Student: How does an antibody grip a surface of helices and loops where nonpolar side chains lie among amides, charges and exposed backbone? Any polar group it covers loses water and needs a new partner. The target here is nicotinamide-nucleotide amidohydrolase PncC from Pseudomonadota: MLKRQWMLTTAESCTGGMIAAACTDLAGSSAWFERGFVTYSNEAKSDMLGVPAELIATHGAVSEPVARAMASGALQNSGAQVALSVTGIAGPSGGSPDKPVGTVWFGWATPNGVWSDMQRFDGDRAAVRAATVHHSITRLMELLSPPI

The starting binder is an antibody Fv: VH: EVQLLESGGGLVQPGGSLRLSCAASGFTFSSFDMSWVRQAPGKGLEWVSSITSSGSRTYYADSVKGRFTISRDNSKNTLYLQMNSLRAEDTAVYYCARLKAFEGGTAGAFDVWGQGTTVTVSS VL: QAVLTQPASLSASPGASASLTCTLRSGLEVGYIPIYWYQQKPGSPPQYLLRYLSESQKQQGSGVPSRFSGSKDASANAGILLISGLQSEDEADYYCMIKWAGTYVFGGGTKLTVL

Predicted structure:
Amino acid sequence: MLKRQWMLTTAESCTGGMIAAACTDLAGSSAWFERGFVTYSNEAKSDMLGVPAELIATHGAVSEPVARAMASGALQNSGAQVALSVTGIAGPSGGSPDKPVGTVWFGWATPNGVWSDMQRFDGDRAAVRAATVHHSITRLMELLSPPI
Amino acid sequence: EVQLLESGGGLVQPGGSLRLSCAASGFTFSSFDMSWVRQAPGKGLEWVSSITSSGSRTYYADSVKGRFTISRDNSKNTLYLQMNSLRAEDTAVYYCARLKAFEGGTAGAFDVWGQGTTVTVSS
Amino acid sequence: QAVLTQPASLSASPGASASLTCTLRSGLEVGYIPIYWYQQKPGSPPQYLLRYLSESQKQQGSGVPSRFSGSKDASANAGILLISGLQSEDEADYYCMIKWAGTYVFGGGTKLTVL
């Protein structure tokens, strides 16, 4: 982040701000962390990030299209060059057969485009949330690194 | 009446410098983000730079980064653009523009524009 | 590849409708990116017309007639400015714009001729 003079913004649902907290835990983070959005409800995703309501209605909040829209919306509503988004089911309830507890969709937006993936984490609510924070940041760093 | 009035354009040699000003009236200047947008002769619009309402953050197009500096003086209702190391491709009409306040979860639009000031960079 | 692509020109008759397109490059998806539209008449600065994200999140510029409206064609990855009931005063250059990654990007513009 700092090497490119880029700013990061975050769009969090299931992590409740933990990614932003992890980012700001480092001294000097104001040089590369711009803002965080916590969009815990479906309405907040639309109101704060401009996620189309029909996208949520069609695919559900924990889905690839919504994760991508959240990352795009975070860029739209900030001065950042890079965004990451997370939406998932941390548990202990809220899962379904096709979206079990531990299912988390991720989005990343950069000047070049939008990327997404999905993870299914094991463990309790705290374990799922911690793994979500770790994966979101780890994949961002890989995405921004030049090839060796 | 909401009004933006640019000044400071002129003819300058390559490598030279100019400072543009934009005088704002008819609205609370300190409440709005501001931008510079330019248009080369016979060409389209190109965003140059933006500054937040307090002046705390500035943003630049890659084509001007490191050469141009946007600033504002909220006590004088004035926006500035310091242009250094000017090049022929910087020749354009430079517009001062106001960003409309955010509404409905989307970024603002350039809702008020000045008449522009012409910068010509020529040997 | 240009971020936003607009046709250079378009002609239409008075009273008819014109559809002006603004196509995003691959890697950007029009469905969740607001499209901003501006009109510029010769010798004048641009004027803000409208922005369109979705039917529930759209905004008309101050004093802009309702015959100007926005839409999107997802299959073409394009924003659309619709001008109905064309009048001779609608003859102008039209620019689309987006905000992406801390910058603003304009299309190349479309010259609309009303014949």

Tutor: The challenge is to match shape and hydrogen bonding together. Every structure and effect discussed here comes from computational prediction, not measurement. Residues are numbered sequentially along each chain, not by an antibody scheme, and heavy or light marks a binder residue. Each variant is compared with the parent sequence, the best design up to that point.

Student: Heavy Gly105, in CDR-H3, only grazes target Asn77. Does heavy p.Gly105Leu reduce predicted affinity?

Tutor: Yes, it reduces predicted affinity, so glycine stays. Leucine brushes target Ser46 through Gly50 and Asn77 without settling against them. Nearby, heavy Thr106 gains a hydrogen bond to the target Asn77 backbone, and light-chain contacts shift too, so the contacts do not readily explain the loss. Perhaps the loop needs glycine's flexibility.

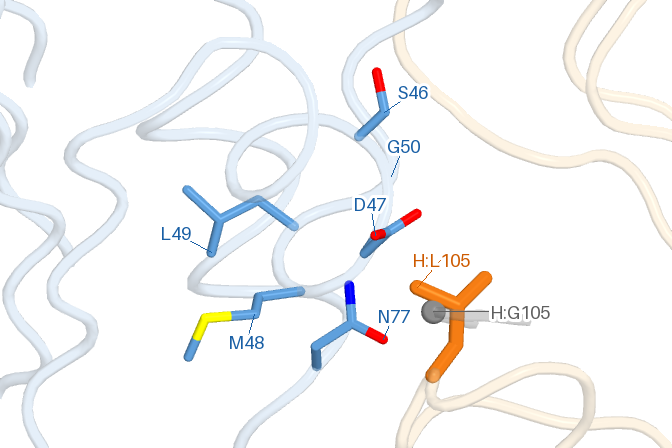
Heavy p.Gly105Leu beside target Ser46 through Gly50 and Asn77, with the old side chain gray, the new one orange and target residues blue. Throughout, dashed lines are the polar contacts of just the one model drawn; some don't hold up in repeat predictions, and the text doesn't count them.

Student: Light Ala101, in CDR-L3, rests against target Gln81 and Pro111. Would the light p.Ala101Lys variant bind less well than the parent sequence?

Tutor: Yes, it is predicted to bind far less well. It cannot be placed reliably on the target, so its contacts are unknown. A long, charged side chain may not fit where a methyl group sits.

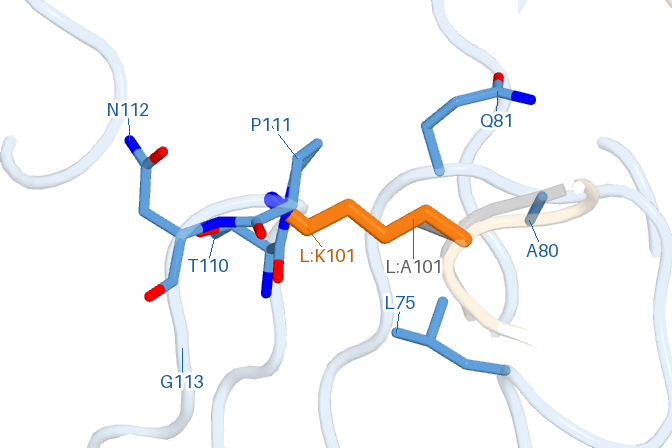
Light p.Ala101Lys laid onto the earlier design's pose, near target Gln81 and Pro111.

Student: Light Lys99, in the same loop, hydrogen-bonds to the backbone of target Ser78. Light p.Lys99Ser: keep or toss, binding-wise?

Tutor: Toss; predicted binding worsens greatly, and no dependable arrangement emerges. Serine can donate a hydrogen bond, but it is probably too short to reach the carbonyl that lysine does.

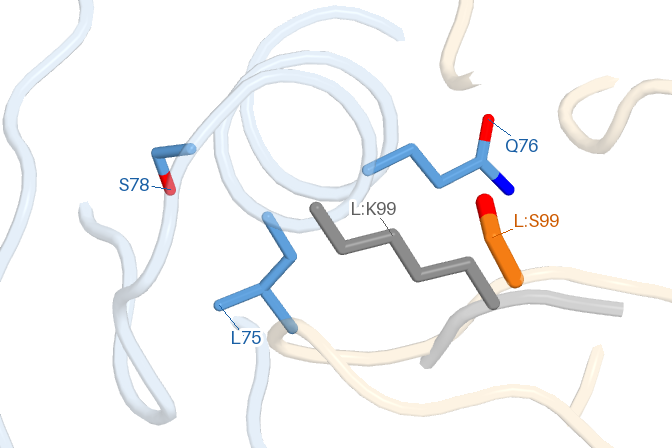
Light p.Lys99Ser with target Leu75, Gln76 and Ser78.

Student: Light Trp100 lies against target Ser72, Leu75, Ala109, Pro111 and Val114, and hydrogen-bonds to the target Thr110 backbone. How does the light p.Trp100Ser variant fare against the parent sequence?

Tutor: It fares far worse in the prediction, with its position on the target unresolved. Tryptophan offers a broad ring to a largely nonpolar patch and an NH to the backbone. Serine likely leaves that patch uncovered.

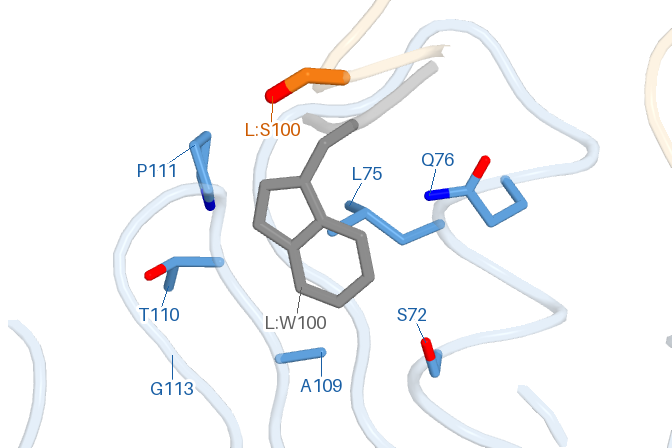
Light p.Trp100Ser with target Ser72, Leu75, Ala109, Thr110 and Pro111.

Student: Light p.Lys99Met and p.Trp100Gln together replace the lysine bonded to target Ser78 and the ring on that patch. Do they give the target a stronger partner?

Tutor: No, a much weaker one is predicted, with no trustworthy contacts to inspect. Methionine is long but lacks lysine's donor, while glutamine has a donor but no ring. Either loss could matter, and this variant cannot separate them.

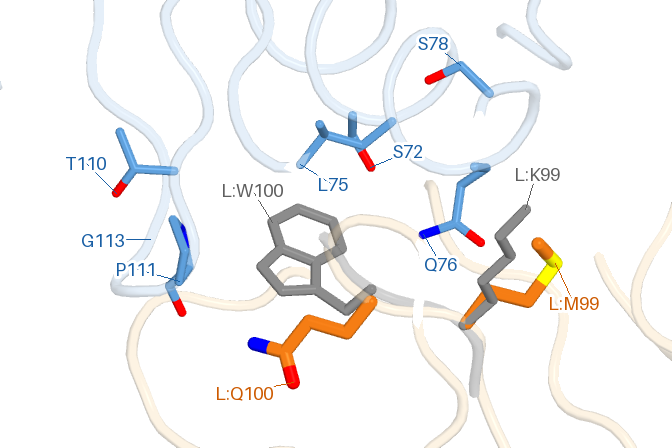
Light p.Lys99Met and p.Trp100Gln laid onto the earlier design's pose, near target Leu75, Ser78 and Pro111.

Student: Return to light Ala101, against target Gln81 and Pro111. True or false: light p.Ala101Tyr strengthens binding.

Tutor: False; predicted binding gets much weaker, and the bound geometry is uncertain. Tyrosine and lysine differ chemically, but both are much larger than alanine, which suggests that space here is tight.

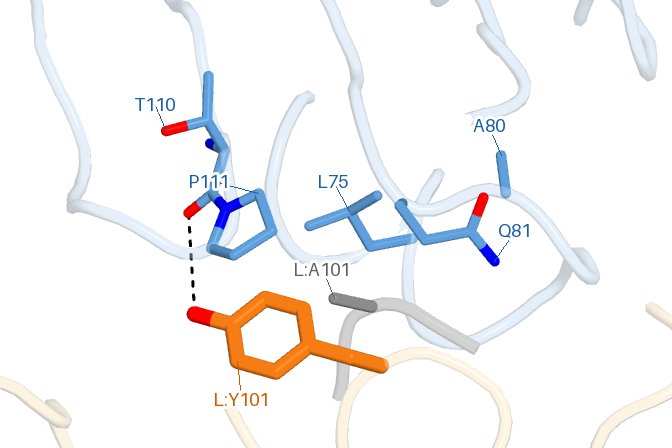
Light p.Ala101Tyr with target Ala80, Gln81 and Pro111.

Student: Light p.Trp100Asp puts an acid where the ring meets target Leu75, Pro111 and their neighbors. Does it reduce affinity?

Tutor: Yes, computed affinity falls sharply, and the antibody has no clear placement. Like serine, aspartate lacks the ring's surface. It also cannot donate a hydrogen bond to target Thr110, and burying its charge would probably be costly.

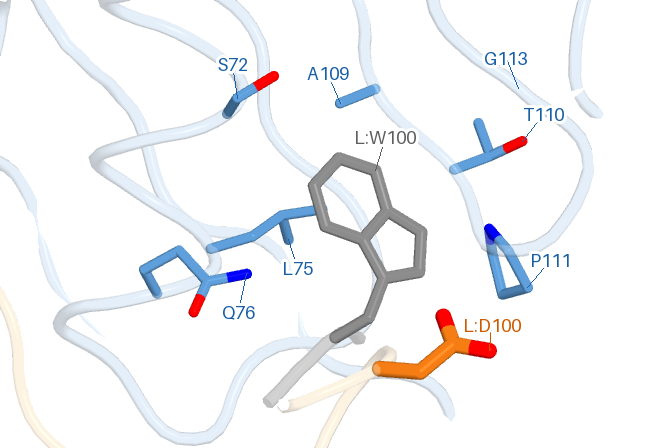
Light p.Trp100Asp with target Leu75, Ala109, Thr110 and Pro111.

Student: Would light p.Lys99Thr, replacing the lysine that reaches the target Ser78 backbone, bind less well than the parent sequence?

Tutor: Yes, far less well by prediction, again without a reliable structure of the complex. Threonine, like serine, is short and uncharged. The common thread may be that this position needs a charged donor on a long arm. The starting design remains the parent sequence.

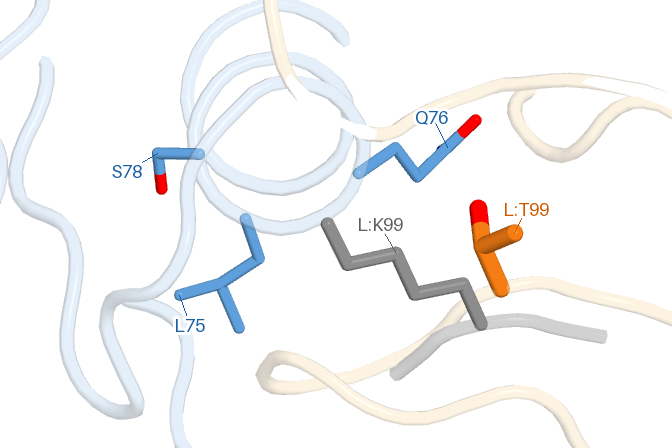
Light p.Lys99Thr with target Leu75, Gln76 and Ser78.

Student: Light Gly102, also in CDR-L3, makes a backbone-to-backbone hydrogen bond with target Ala80. Light p.Gly102Ser: keep or toss?

Tutor: Keep; predicted binding improves, and this becomes the parent sequence. In place of that backbone bond, serine sits against target Gly79 and hydrogen-bonds to target Gln81. A small polar side chain plausibly suits this target loop, adding contact without crowding it.

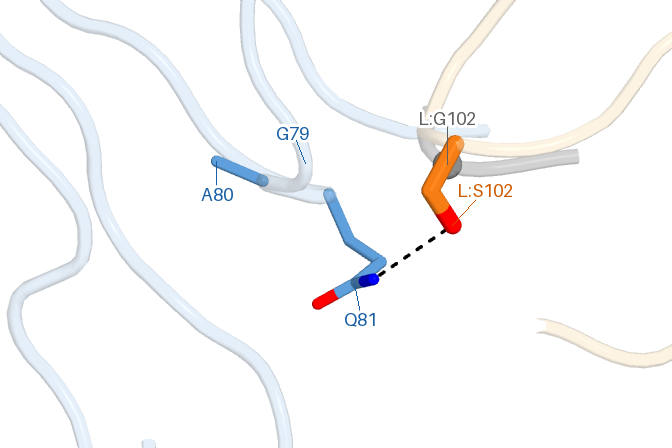
Light p.Gly102Ser with target Gly79, Ala80 and Gln81.

Student: In this parent's CDR-H3, heavy Glu103 has no consistent target contact, and heavy Thr106 just skims target Gln76 and Asn77. How does a variant with heavy p.Glu103Ala and p.Thr106Ala fare?

Tutor: It is predicted to fare about equally, so neither substitution is carried forward. Heavy Ala103 lightly touches target Asp47 and Asn77, while heavy Ala106 rests on that same asparagine. The original side chains may contribute little, although opposing effects could cancel.

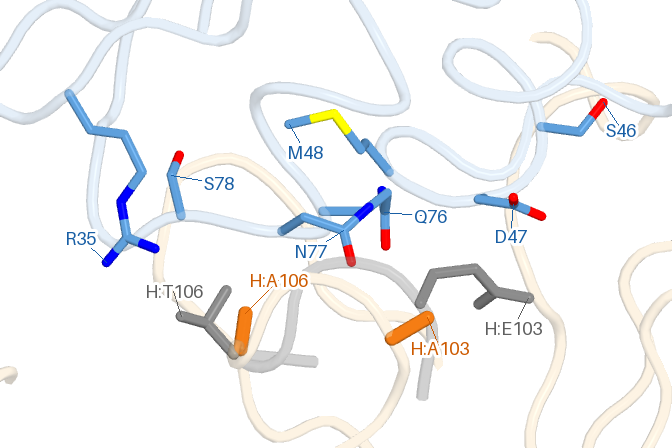
Heavy p.Glu103Ala and p.Thr106Ala with target Asp47, Gln76 and Asn77.

Student: Neighboring heavy Ala107 makes glancing contact with target Gln76 and Asn77. Does heavy p.Ala107Ser give the target a stronger partner?

Tutor: No, the prediction is for an equivalent one, and the parent sequence stands. Serine makes no lasting target contact, so its hydroxyl apparently finds no useful partner there.

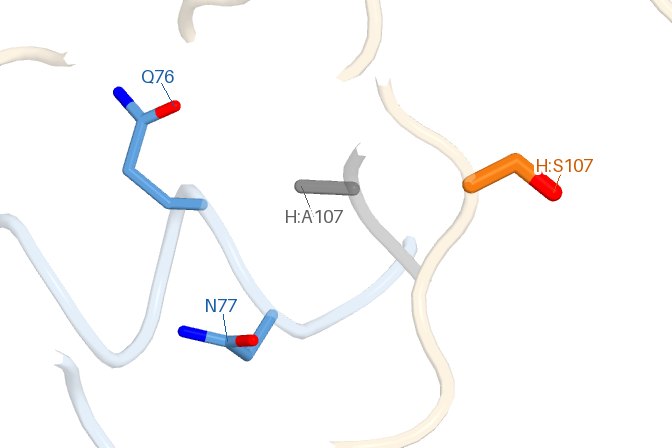
Heavy p.Ala107Ser with target Gln76 and Asn77.

Student: Light Pro34, in CDR-L1, leans on target Gln76. True or false: light p.Pro34Asn strengthens binding.

Tutor: True, modelled binding improves, and the substitution joins light Ser102 in the parent sequence. Asparagine hydrogen-bonds to target Gln76 through both backbone and side chain. Proline has neither a backbone NH nor a polar side chain, so asparagine probably satisfies the target's amide better.

Changes elsewhere may contribute. Light Trp100 gains contact with target Gln76, light Ser56 bonds to the target Ala53 backbone, and light Tyr32 trades target Ser72 for Leu55.

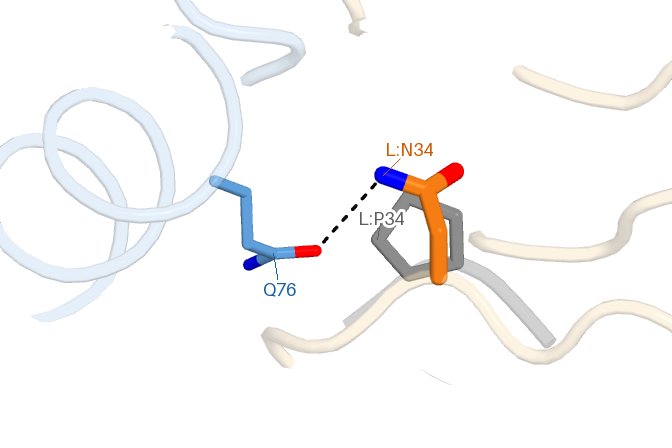
Light p.Pro34Asn with target Gln76.

Student: Heavy Ala107 still grazes target Gln76 and Asn77, while light Thr103, in CDR-L3, has no persistent target contact. Does combining heavy p.Ala107Ser with light p.Thr103Val reduce affinity?

Tutor: No, it raises predicted affinity, and both enter the parent sequence. Yet the serine only brushes target Asn77, and the valine makes no regular contact. Heavy Phe102 now meets target Met48, while light Arg25 loses its bond to the target Asn112 backbone, and light Tyr32 and Leu53 leave target Leu55 and Gly50, respectively.

These contacts offer no clear explanation, though a shift in the loops is possible. The serine alone is neutral in an earlier parent and the valine is never tested alone, so neither can take the credit.

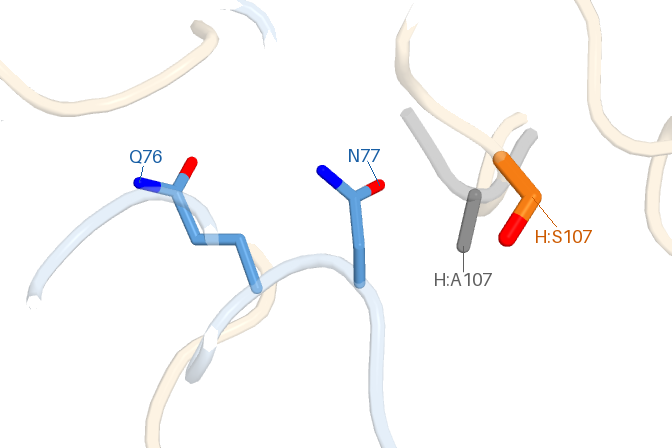
Heavy p.Ala107Ser with target Gln76 and Asn77.

Student: Light Glu29, in CDR-L1, forms a salt bridge with target Arg68. Would the light p.Glu29Lys variant bind less well than the parent sequence?

Tutor: Yes, it is expected to bind far less well, so glutamate stays. No convincing bound arrangement is found. Reversing the charge probably turns attraction to the arginine into repulsion.

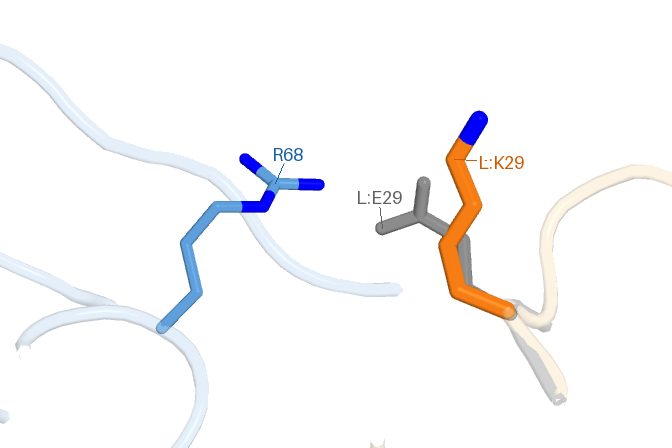
Light p.Glu29Lys laid onto the earlier design's pose, beside target Arg68.

Student: Which design is best overall?

Tutor: The one carrying light p.Pro34Asn, p.Gly102Ser and p.Thr103Val with heavy p.Ala107Ser. It is predicted to bind far better than the starting design, and its interface is modelled with confidence. Its sequence is: VH: EVQLLESGGGLVQPGGSLRLSCAASGFTFSSFDMSWVRQAPGKGLEWVSSITSSGSRTYYADSVKGRFTISRDNSKNTLYLQMNSLRAEDTAVYYCARLKAFEGGTSGAFDVWGQGTTVTVSS VL: QAVLTQPASLSASPGASASLTCTLRSGLEVGYINIYWYQQKPGSPPQYLLRYLSESQKQQGSGVPSRFSGSKDASANAGILLISGLQSEDEADYYCMIKWASVYVFGGGTKLTVL

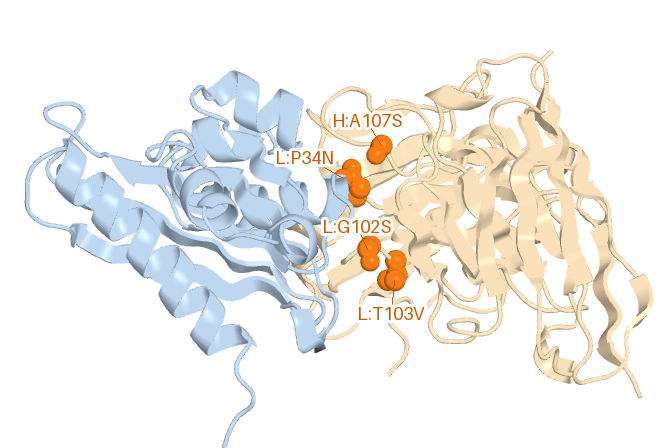
The whole final complex, with the target pale blue, the binder pale orange and side chains that differ from the start as orange spheres.

Student: What does this target want from a binder?

Tutor: The predictions favor an interface carried mainly by the light chain. In CDR-L3, they favor light Trp100 covering the patch around target Leu75 and Pro111, and light Lys99 reaching the backbone of target Gln76 and Ser78. Beside these, they prefer a small residue at light 101 and a small polar one at light 102, facing target Gln81.

In CDR-L1, they favor an acid at light 29 opposite target Arg68, and an amide at light 34 to pair with target Gln76. In the final model, CDR-L2 adds hydrogen bonds around target Glu54, though no substitution tests them, and heavy Gly105 bonds through its backbone to target Asp47 and Asn77. Heavy positions 103, 106 and 107 appear to tolerate the small residues tried.

The predictions argue against replacing the light Trp100 ring with a smaller polar group, losing the reach or charge of light Lys99, adding bulk at light 101 or heavy 105, and placing a positive charge opposite target Arg68.